# Side-chain swaps in a minibinder against a DUF1801 protein

The target is a DUF1801 domain-containing protein from Micrococcales.

Target sequence: MPGGRVRVPRRAPGPPRRGRRPSDPAARIRTRSRAVGGTIVGVGTIGDYLAGLEADQRAALQHVVDVAARLAPEAEEGTSYGMPALRLDGRPLVGVTAAAKHLSLFPFSPAVVEAVAPDLDGFSLSKGTIRFTVERQVPDAVLERVVALRLAELRA

Starting binder: MLSEEEIIKIMEETIEDAIKRNGPPKTKEIIEALLKAKEKMLEKFKGEDDSFKVSLVFDNKLDQL

Structure prediction before any mutation:
């Protein structure tokens, strides 16, 4: 990968803000996805994807999405590389999926995964994938750092 | 440079072809076909961006099987 790596040392705070805009973040994200997109098909929206999951998987992935939406409130729901994803200006910010035995976080950047890997000992990693479970989730500080680093790449 | 749509299409066609070749579909045979197709694409498309995109699409699908 070309060098675009930026270090952003931010910690995750507690719950998402309530009532900041006229609508909740999920409704706003869906609205923006539709506005971007004649190219975004409903199966690809994050809310629709999460609604089909078991409650504990849904909650775990909703938390990932909430952290990302808080750090990038302008991001829009969509599909990237065949998975539900938040997108910024038509580029993937973070994606999530559930499989039978794990959950996955996709920062769409090998450099981001490499940067946070020292803080994820014991997690299963690929170049673009951080795998976790309901029982052992990505710590909030690491999750915020993943999102911040990917945002820095997209804004550079 | 490969688009995500092209990679997804190749991945989906690999699954379809495996089903047609083998009659009743077996997850093991689909996994083997996807691994072989991934390897072939990585040999053909060696740029860092292309390699990452191919791996992302194929590995996400393999994880779900």
């Amino acid at each position: 990968m070309p060098g675009g790596r930026v270090r952003v040392p931010r910690r995750a705070p507690g719950p998402p803000r309530r009532g900041r805009r006229p609508s909740d973040p999920a409704a706003r994200i869906r609205t923006r996805s539709r506005a971007v997109g004649g190219t975004i098909v409903g199966v690809g929206t994050i809310g629709d994807y999460l609604a089909g999951l078991e409650a504990d998987q849904r909650a775990a992935l909703q938390h990932v999405v909430d952290v990302a939406a808080r750090l990038a409130p302008e991001a829009e729901e969509g599909t990237s590389y065949g998975m539900p994803a938040l997108r910024l200006d038509g580029r993937p910010l973070v994606g999530v999926t559930a499989a039978a035995k794990h959950l996955s976080l996709f920062p769409f950047s090998p450099a981001v995964v490499e940067a946070v890997a020292p803080d994820l000992d014991g997690f299963s990693l690929s170049k673009g994938t951080i795998r976790f479970t309901v029982e052992r989730q990505v710590p909030d500080a690491v999750l915020e750092r993943v999102v911040a680093l990917r945002l820095a790449e997209l804004r550079a | 440079m490969l688009s995500e749509e092209e990679i997804i299409k190749i991945m989906e066609e690999t699954i379809e072809d495996a089903i047609k070749r083998n009659g009743p579909p077996k997850t093991k045979e689909i996994i083997e076909a996807l691994l072989k197709a991934k390897e072939k694409m990585l040999e053909k498309f060696k740029g860092e961006d292309d390699s990452f995109k191919v791996s992302l699409v194929f590995d996400n699908k393999l994880d779900q099987l």

All structures and binding outcomes here are computed predictions, not measurements.

## Design 1

Problem: What is the predicted net effect on binding when the starting binder receives K53V?

Solution: Essentially none. Binder Lys53, in helix 3, rests against target Tyr81, and valine keeps that contact, suggesting that the positive charge is dispensable. The starting binder remains the incumbent, the best design so far.

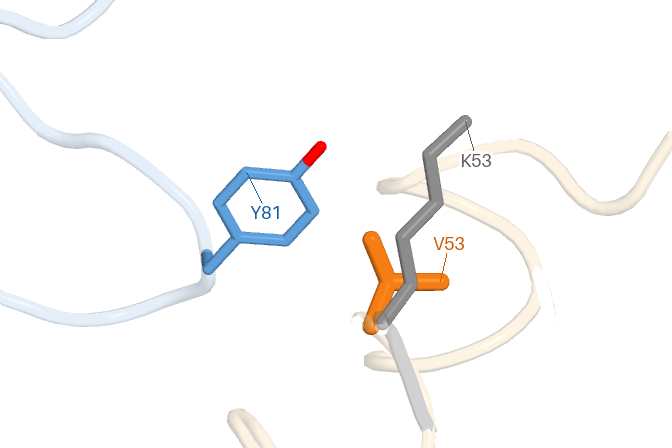
K53V beside target Tyr81, with the old side chain gray, the new one orange and target residues blue. Throughout, dashed lines are the polar contacts of just the one model drawn; the description keeps to bonds found in a majority of the models.

## Design 2

Problem: Do I8K, D49K and V57T together reduce predicted binding?

Solution: Yes, sharply. Binder Ile8 in helix 1 and Val57 in helix 3 both lie against target Tyr81, while loop residue Asp49 has no stable contact. After the swaps, the binder cannot be placed reliably. Polar replacements may spoil a hydrophobic seat for the tyrosine ring, though no single swap can be blamed. None is kept.

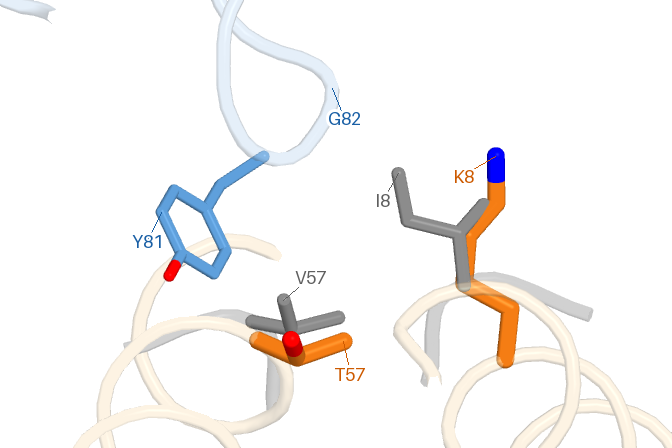
V57T and I8K near target Tyr81 and Gly82.

## Design 3

Problem: Say L56V goes into the binder. Is the prediction a gain, a loss or no real change?

Solution: A loss. Binder Leu56, in helix 3, reaches target Tyr81, Met83, Phe106 and Phe108, whereas valine reaches only Tyr81. Both side chains are hydrophobic, but valine is probably too short to fill this patch. Leucine stays.

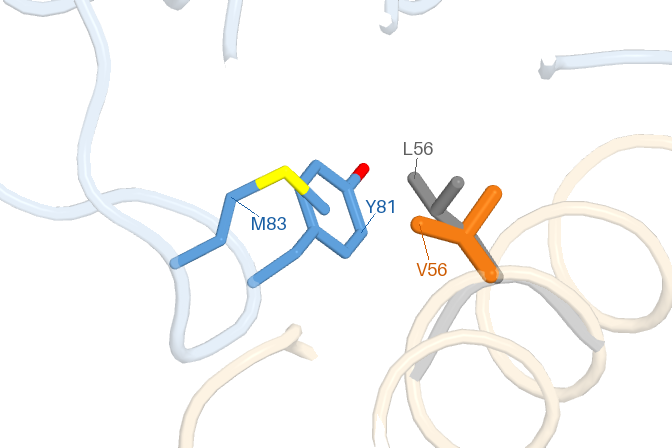
L56V with target Tyr81 and Met83.

## Design 4

Problem: A quick check on E4D, E48D and K53E: predicted gain, loss or wash?

Solution: A large loss. Binder Glu4, in helix 1, touches target Ser80 and Tyr81 and hydrogen-bonds to the latter's backbone. Binder Lys53 also meets that tyrosine, while loop residue Glu48 has no lasting partner. The variant has no dependable bound structure. A shorter Asp4 might miss the hydrogen bond, or a negative Glu53 might suit the ring poorly. The incumbent stands.

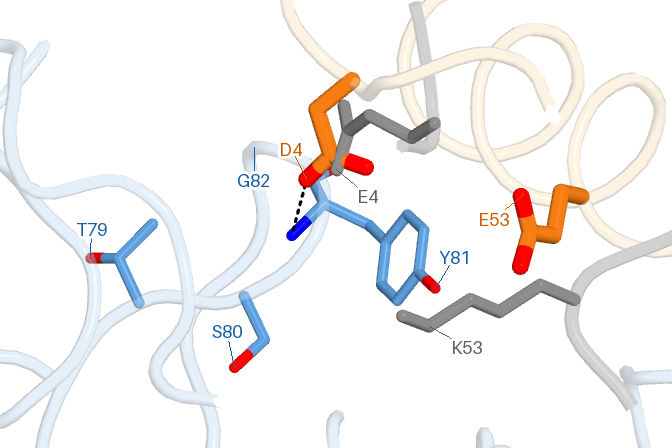
E4D and K53E near target Thr79, Ser80, Tyr81 and Gly82.

## Design 5

Problem: What net effect on binding is expected from E4T with F52K?

Solution: A large net loss. Binder Phe52, in helix 3, nestles among target Phe108, Ser109, Pro110, Lys127 and Gly128. Lysine trades its flat ring for a positive charge near the target's own lysine, a plausible reason why no convincing complex emerges. Replacing binder Glu4, with its hydrogen bond, could also contribute. Both swaps are dropped.

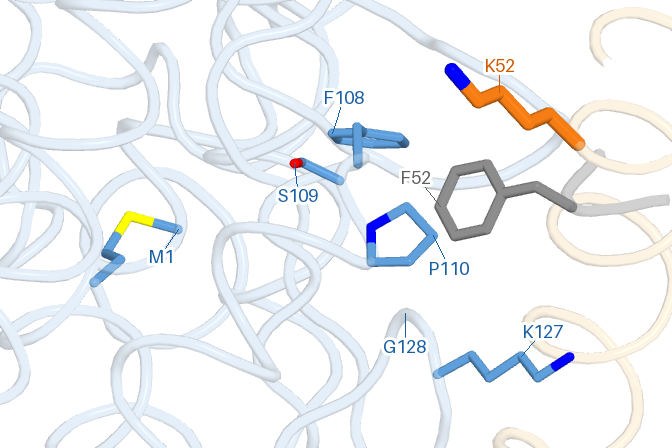
F52K with target Phe108, Ser109, Pro110, Lys127 and Gly128.

## Design 6

Problem: Do N60H and K61Y reduce predicted binding?

Solution: No, they increase it. In helix 3, binder Asn60 touches target Met83 and Phe106 and hydrogen-bonds to Thr97; histidine gives up that bond and packs against all three. Binder Lys61 has no stable partner, but Tyr61 meets target Ile29 and hydrogen-bonds to Ser33. Binder Ile15 also gains contact with target Ala26 and Ile29, and binder Thr27 with target Pro25.

The two rings may bury more surface, although their contributions cannot be separated. This design becomes the incumbent.

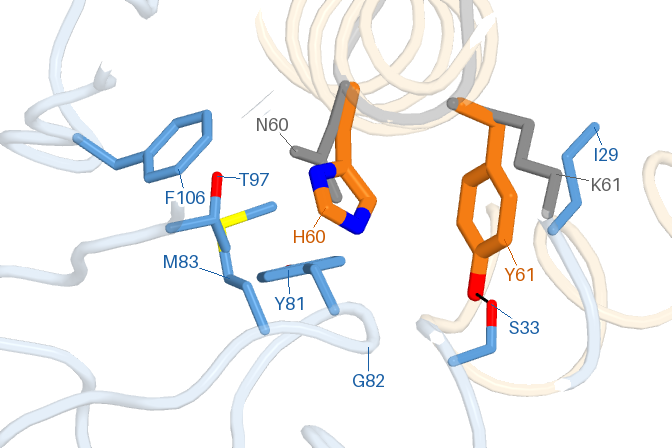
N60H and K61Y with target Ile29, Ser33, Met83, Thr97 and Phe106.

## Design 7

Problem: Say I8K and D49K enter the incumbent. Gain, loss or no real change in modelled binding?

Solution: A large loss. Binder Lys8 lacks the contact that isoleucine makes with target Tyr81, and position 49 stays unengaged. The binder shifts, losing the packing just gained by its Ile15 and Thr27. The pair is thus damaging even without V57T. Lost hydrophobic contact at position 8 is a likely cause, but the charge reversal at 49 is not excluded. Neither is kept.

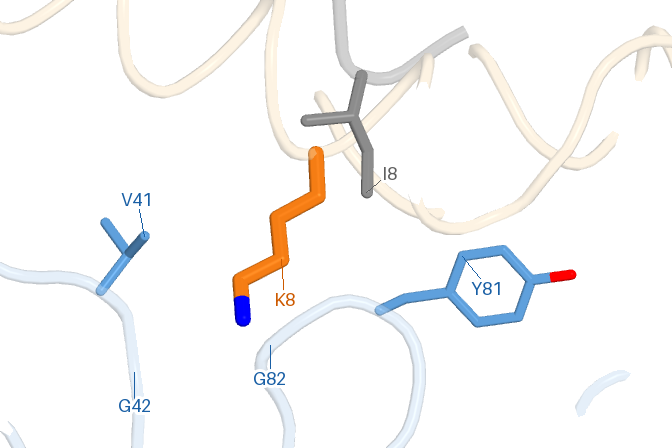
I8K near target Val41, Gly42, Tyr81 and Gly82.

## Design 8

Problem: A quick check on K26E: predicted gain, loss or wash?

Solution: A wash. Binder Lys26, in a loop, only grazes target Pro25, and glutamate finds no regular partner. Charge seems to matter little at this peripheral spot. The incumbent is unchanged.

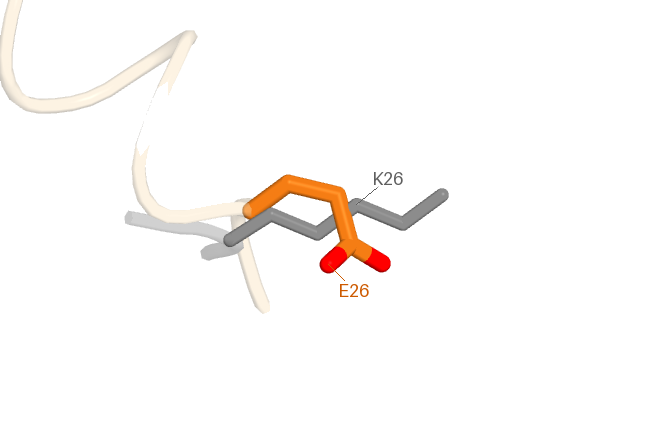
K26E, with no target residue near enough to draw.

## Design 9

Problem: What is the computed net effect of T27S on binding?

Solution: No real effect. Binder Thr27, in the same loop, touches target Pro25 and hydrogen-bonds to Arg28. Serine holds neither contact, and binder Ile15 also parts from target Ile29, so these interactions appear to contribute little. The incumbent keeps threonine.

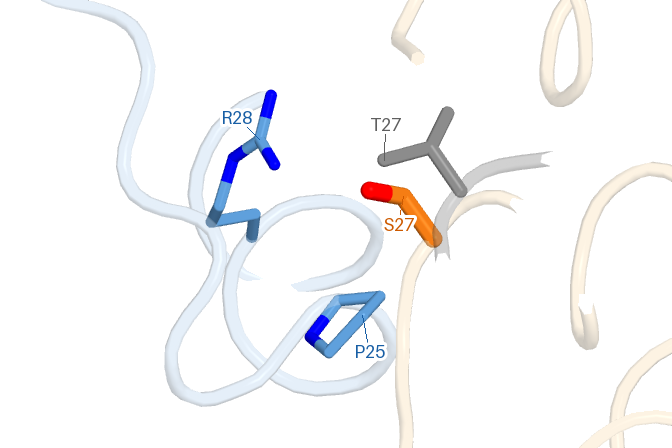
T27S with target Pro25 and Arg28.

## Design 10

Problem: Do I19D and Y61W reduce predicted binding?

Solution: No, it holds. In helix 1, binder Asp19 retains isoleucine's contact with target Ala26 and adds a salt bridge to target Arg30, but sits near the target's negative Asp24. Binder Trp61 still meets target Ile29 and Ser33, without tyrosine's hydrogen bond. Gains and costs may cancel, or all may be small. Neither swap is adopted.

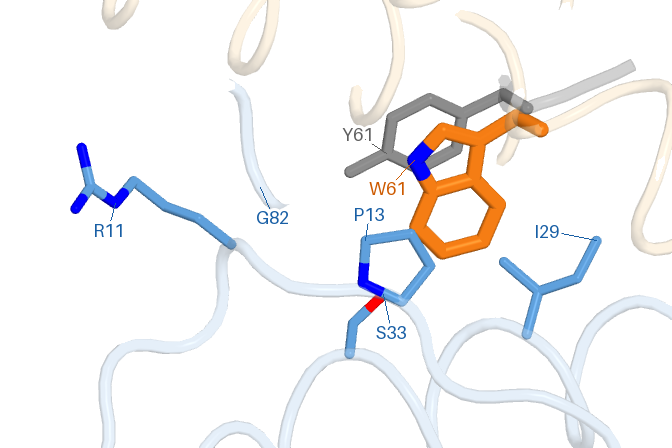
Y61W near target Arg11, Pro13, Ile29 and Ser33.

## Design 11

Problem: Suppose the binder takes E4A and H60I. Is a gain, a loss or no real change expected?

Solution: A large loss. Binder Ala4 lacks glutamate's contacts with target Ser80 and Tyr81. Binder Ile60 keeps target Met83 and Phe106 but loses Thr97. As the binder moves, its Leu56 leaves target Met83 and Gly128, and its Asp63 exchanges a backbone hydrogen bond with target Ala100 for a hydrogen bond to Ser104. Branched isoleucine may fit less well than a flat histidine, but either swap could drive the movement. Both are discarded.

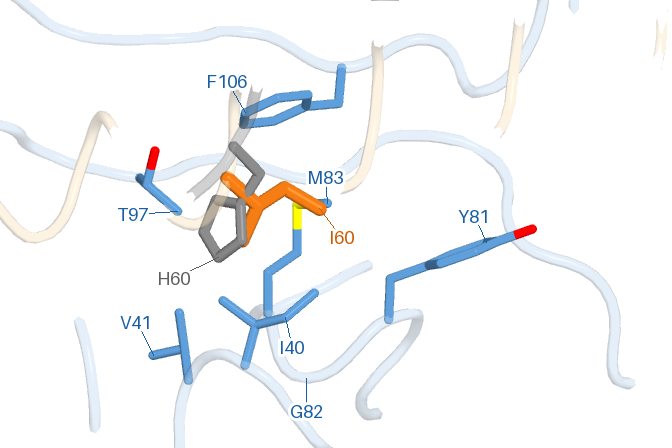
H60I with target Tyr81, Met83, Thr97 and Phe106.

## Design 12

Problem: A quick check on E13N, P24I and S55M: predicted gain, loss or wash?

Solution: A gain. None of the original residues engages the target steadily, and neither does Asn13 in helix 1. Binder Ile24, in a loop, brushes target Arg5, while binder Met55, in helix 3, lies against target Lys127. Binder Ile7 picks up target Tyr81, and binder Leu65 leaves target Pro25.

Methionine may help by covering the lysine's hydrocarbon stem, but it is not tested alone. All three swaps pass into the new incumbent.

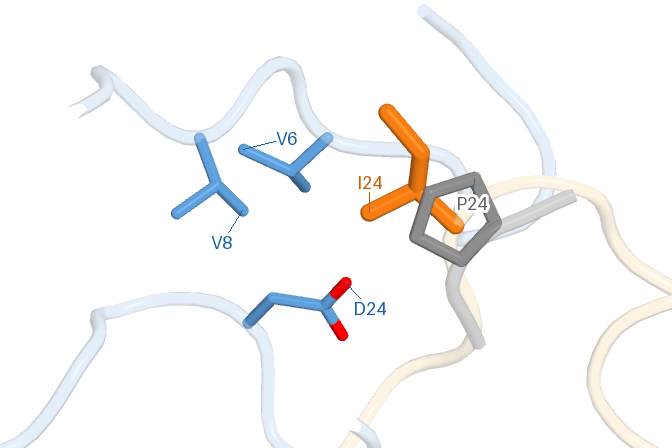
P24I near target Val6, Val8 and Asp24.

## Design 13

Problem: What is the predicted net effect on binding of I7K, F52W and Q64E?

Solution: A large net loss. In the incumbent, Ile7 meets target Tyr81, Phe52 occupies the site around target Phe108 and Pro110, and Gln64 in helix 3 touches target Arg32. The variant yields no trustworthy placement. Tryptophan may be too bulky, or a charge at position 7 unwelcome, but the three effects are entangled. The incumbent stands.

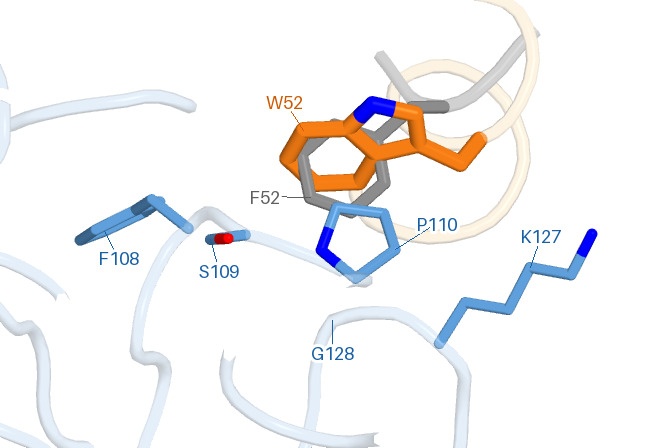
F52W with target Phe108, Ser109, Pro110, Lys127 and Gly128.

## Design 14

Problem: Does K53M reduce modelled binding?

Solution: Yes, greatly. Methionine touches target Tyr81 as lysine does, yet the binder shifts and its Leu56 loses that tyrosine. Lost charge is an unlikely explanation, since valine is tolerated in design 1, and the contacts do not account for so large a drop. Lysine stays.

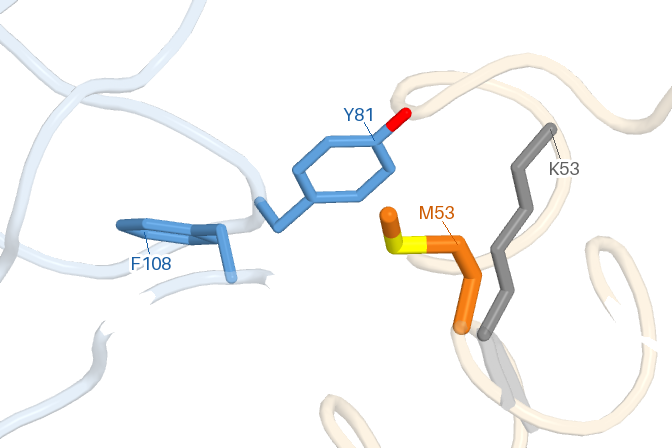
K53M with target Tyr81 and Phe108.

## Design 15

Problem: Say I7A and L65F go into the binder. Gain, loss or no real change in predicted binding?

Solution: A large loss. Binder Ala7, in helix 1, no longer reaches target Tyr81. At the binder's C-terminus, Leu65 rests on target Ile29, whereas phenylalanine only skims target Ala100. The binder sits differently, perhaps because it loses hydrophobic support at both ends of its chain. Neither swap is kept.

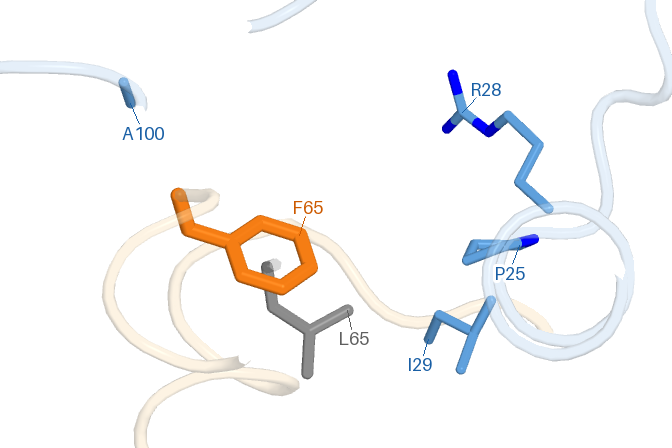
L65F near target Pro25, Arg28, Ile29 and Ala100.

## Design 16

Problem: A quick check on N22R with L65N: computed gain, loss or wash?

Solution: A large loss. Binder Asn22, in helix 1, lightly touches target Arg5, and binder Leu65 meets target Ile29; neither replacement holds a contact. The binder moves, bringing its Gln64 onto target Ala99 but pulling its Ile7 off target Tyr81 and its Leu56 off target Phe106 and Gly128. Together with design 15, this suggests a role for Leu65, though neither isolates it. The incumbent remains.

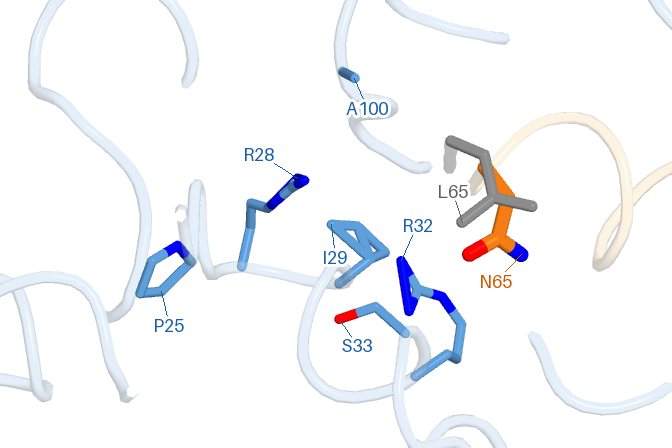
L65N near target Pro25, Ile29, Arg32 and Ala100.

## Design 17

Problem: What net effect on binding is predicted for F52L?

Solution: A large net loss. Binder Phe52 spans target Phe108, Ser109, Pro110, Lys127 and Gly128, and with leucine no reliable complex is found. This lone swap suggests that hydrophobicity is not enough: the site seems to need the size and flat face of a phenyl ring. That also fits the designs containing Lys52 and Trp52. Phenylalanine stays.

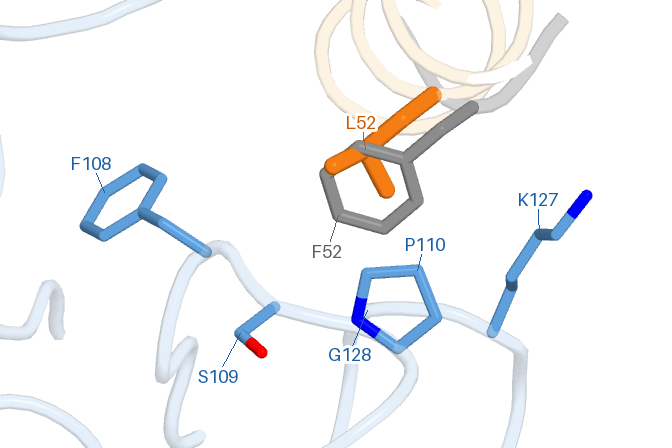
F52L with target Phe108, Ser109, Pro110, Lys127 and Gly128.

## Design 18

Problem: Does S51P reduce predicted binding?

Solution: No, it increases it. Neither serine nor proline at this helix 3 position holds a target contact, but the binder repositions. Its Arg21 now hydrogen-bonds to target Ser126 and lies against target Arg131 despite their like charges, while its Glu4 releases target Ser80 and Tyr81. Proline restricts the backbone and often suits the start of a helix, so the benefit may be indirect. This design becomes the incumbent.

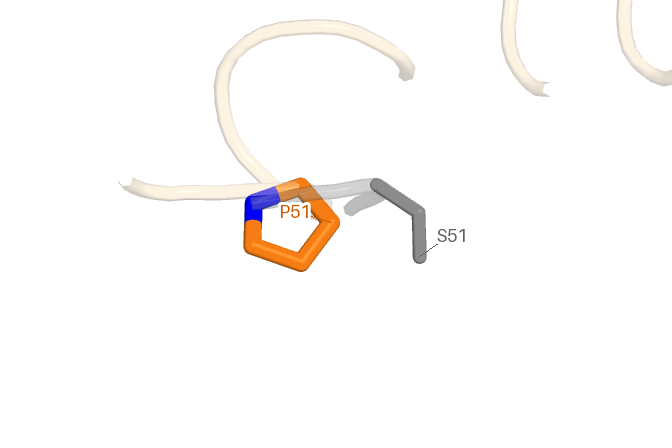
S51P, with no target residue near enough to draw.

## Design 19

Problem: Say K53V goes into this incumbent. Gain, loss or no real change in expected binding?

Solution: No real change. Valine again preserves the contact with target Tyr81. Binder Leu56 loses that tyrosine, as it does with K53M, so that lost contact alone probably does not explain design 14. Lysine is retained.

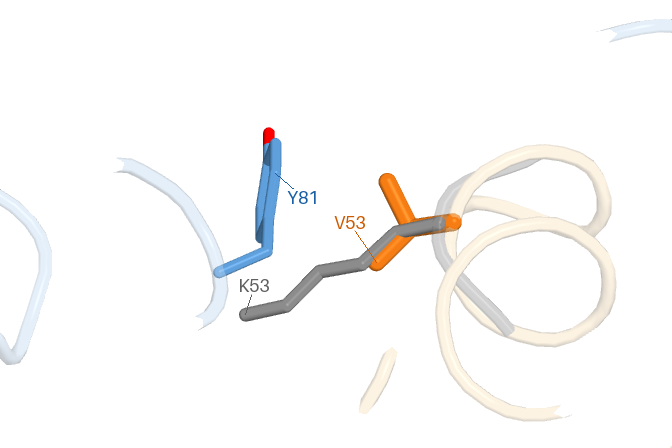
K53V beside target Tyr81.

## What this target wants from a binder

The best overall is design 18, which carries E13N, P24I, S51P, S55M, N60H and K61Y. It is predicted to bind far better than the starting binder, with a confidently modelled interface.

Final binder: MLSEEEIIKIMENTIEDAIKRNGIPKTKEIIEALLKAKEKMLEKFKGEDDPFKVMLVFDHYLDQL

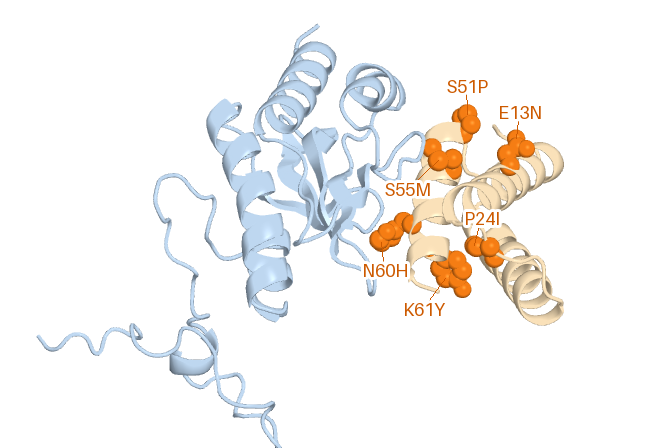
The final complex, with the target pale blue, the binder pale orange and side chains that differ from the start as orange spheres.

The predictions favor an interface carried by binder helix 3. The clearest preferences, each backed by a single swap, are phenylalanine at 52, against target Phe108 and Pro110, and leucine at 56, long enough to span target Tyr81, Met83, Phe106 and Phe108. Binder position 53, beside target Tyr81, accepts lysine or valine, and proline is favored at 51 without a direct contact.

Binder Met55 against target Lys127 and binder His60 against target Met83, Thr97 and Phe106 extend this core, although each arrives alongside other swaps. At the polar rim, binder Asp59 and Asp63 form salt bridges with target Arg131, and binder Asp59 and Arg21 hydrogen-bond to target Ser126. These rim residues look well matched but are never varied.

The predictions disfavor leucine at binder position 52, valine at 56 and methionine at 53. On the less certain evidence of combined swaps, they also argue against lysine or tryptophan at 52, and for leaving the binder's hydrophobic Ile7, Ile8 and Leu65 in place, even though these three are not among the final interface contacts.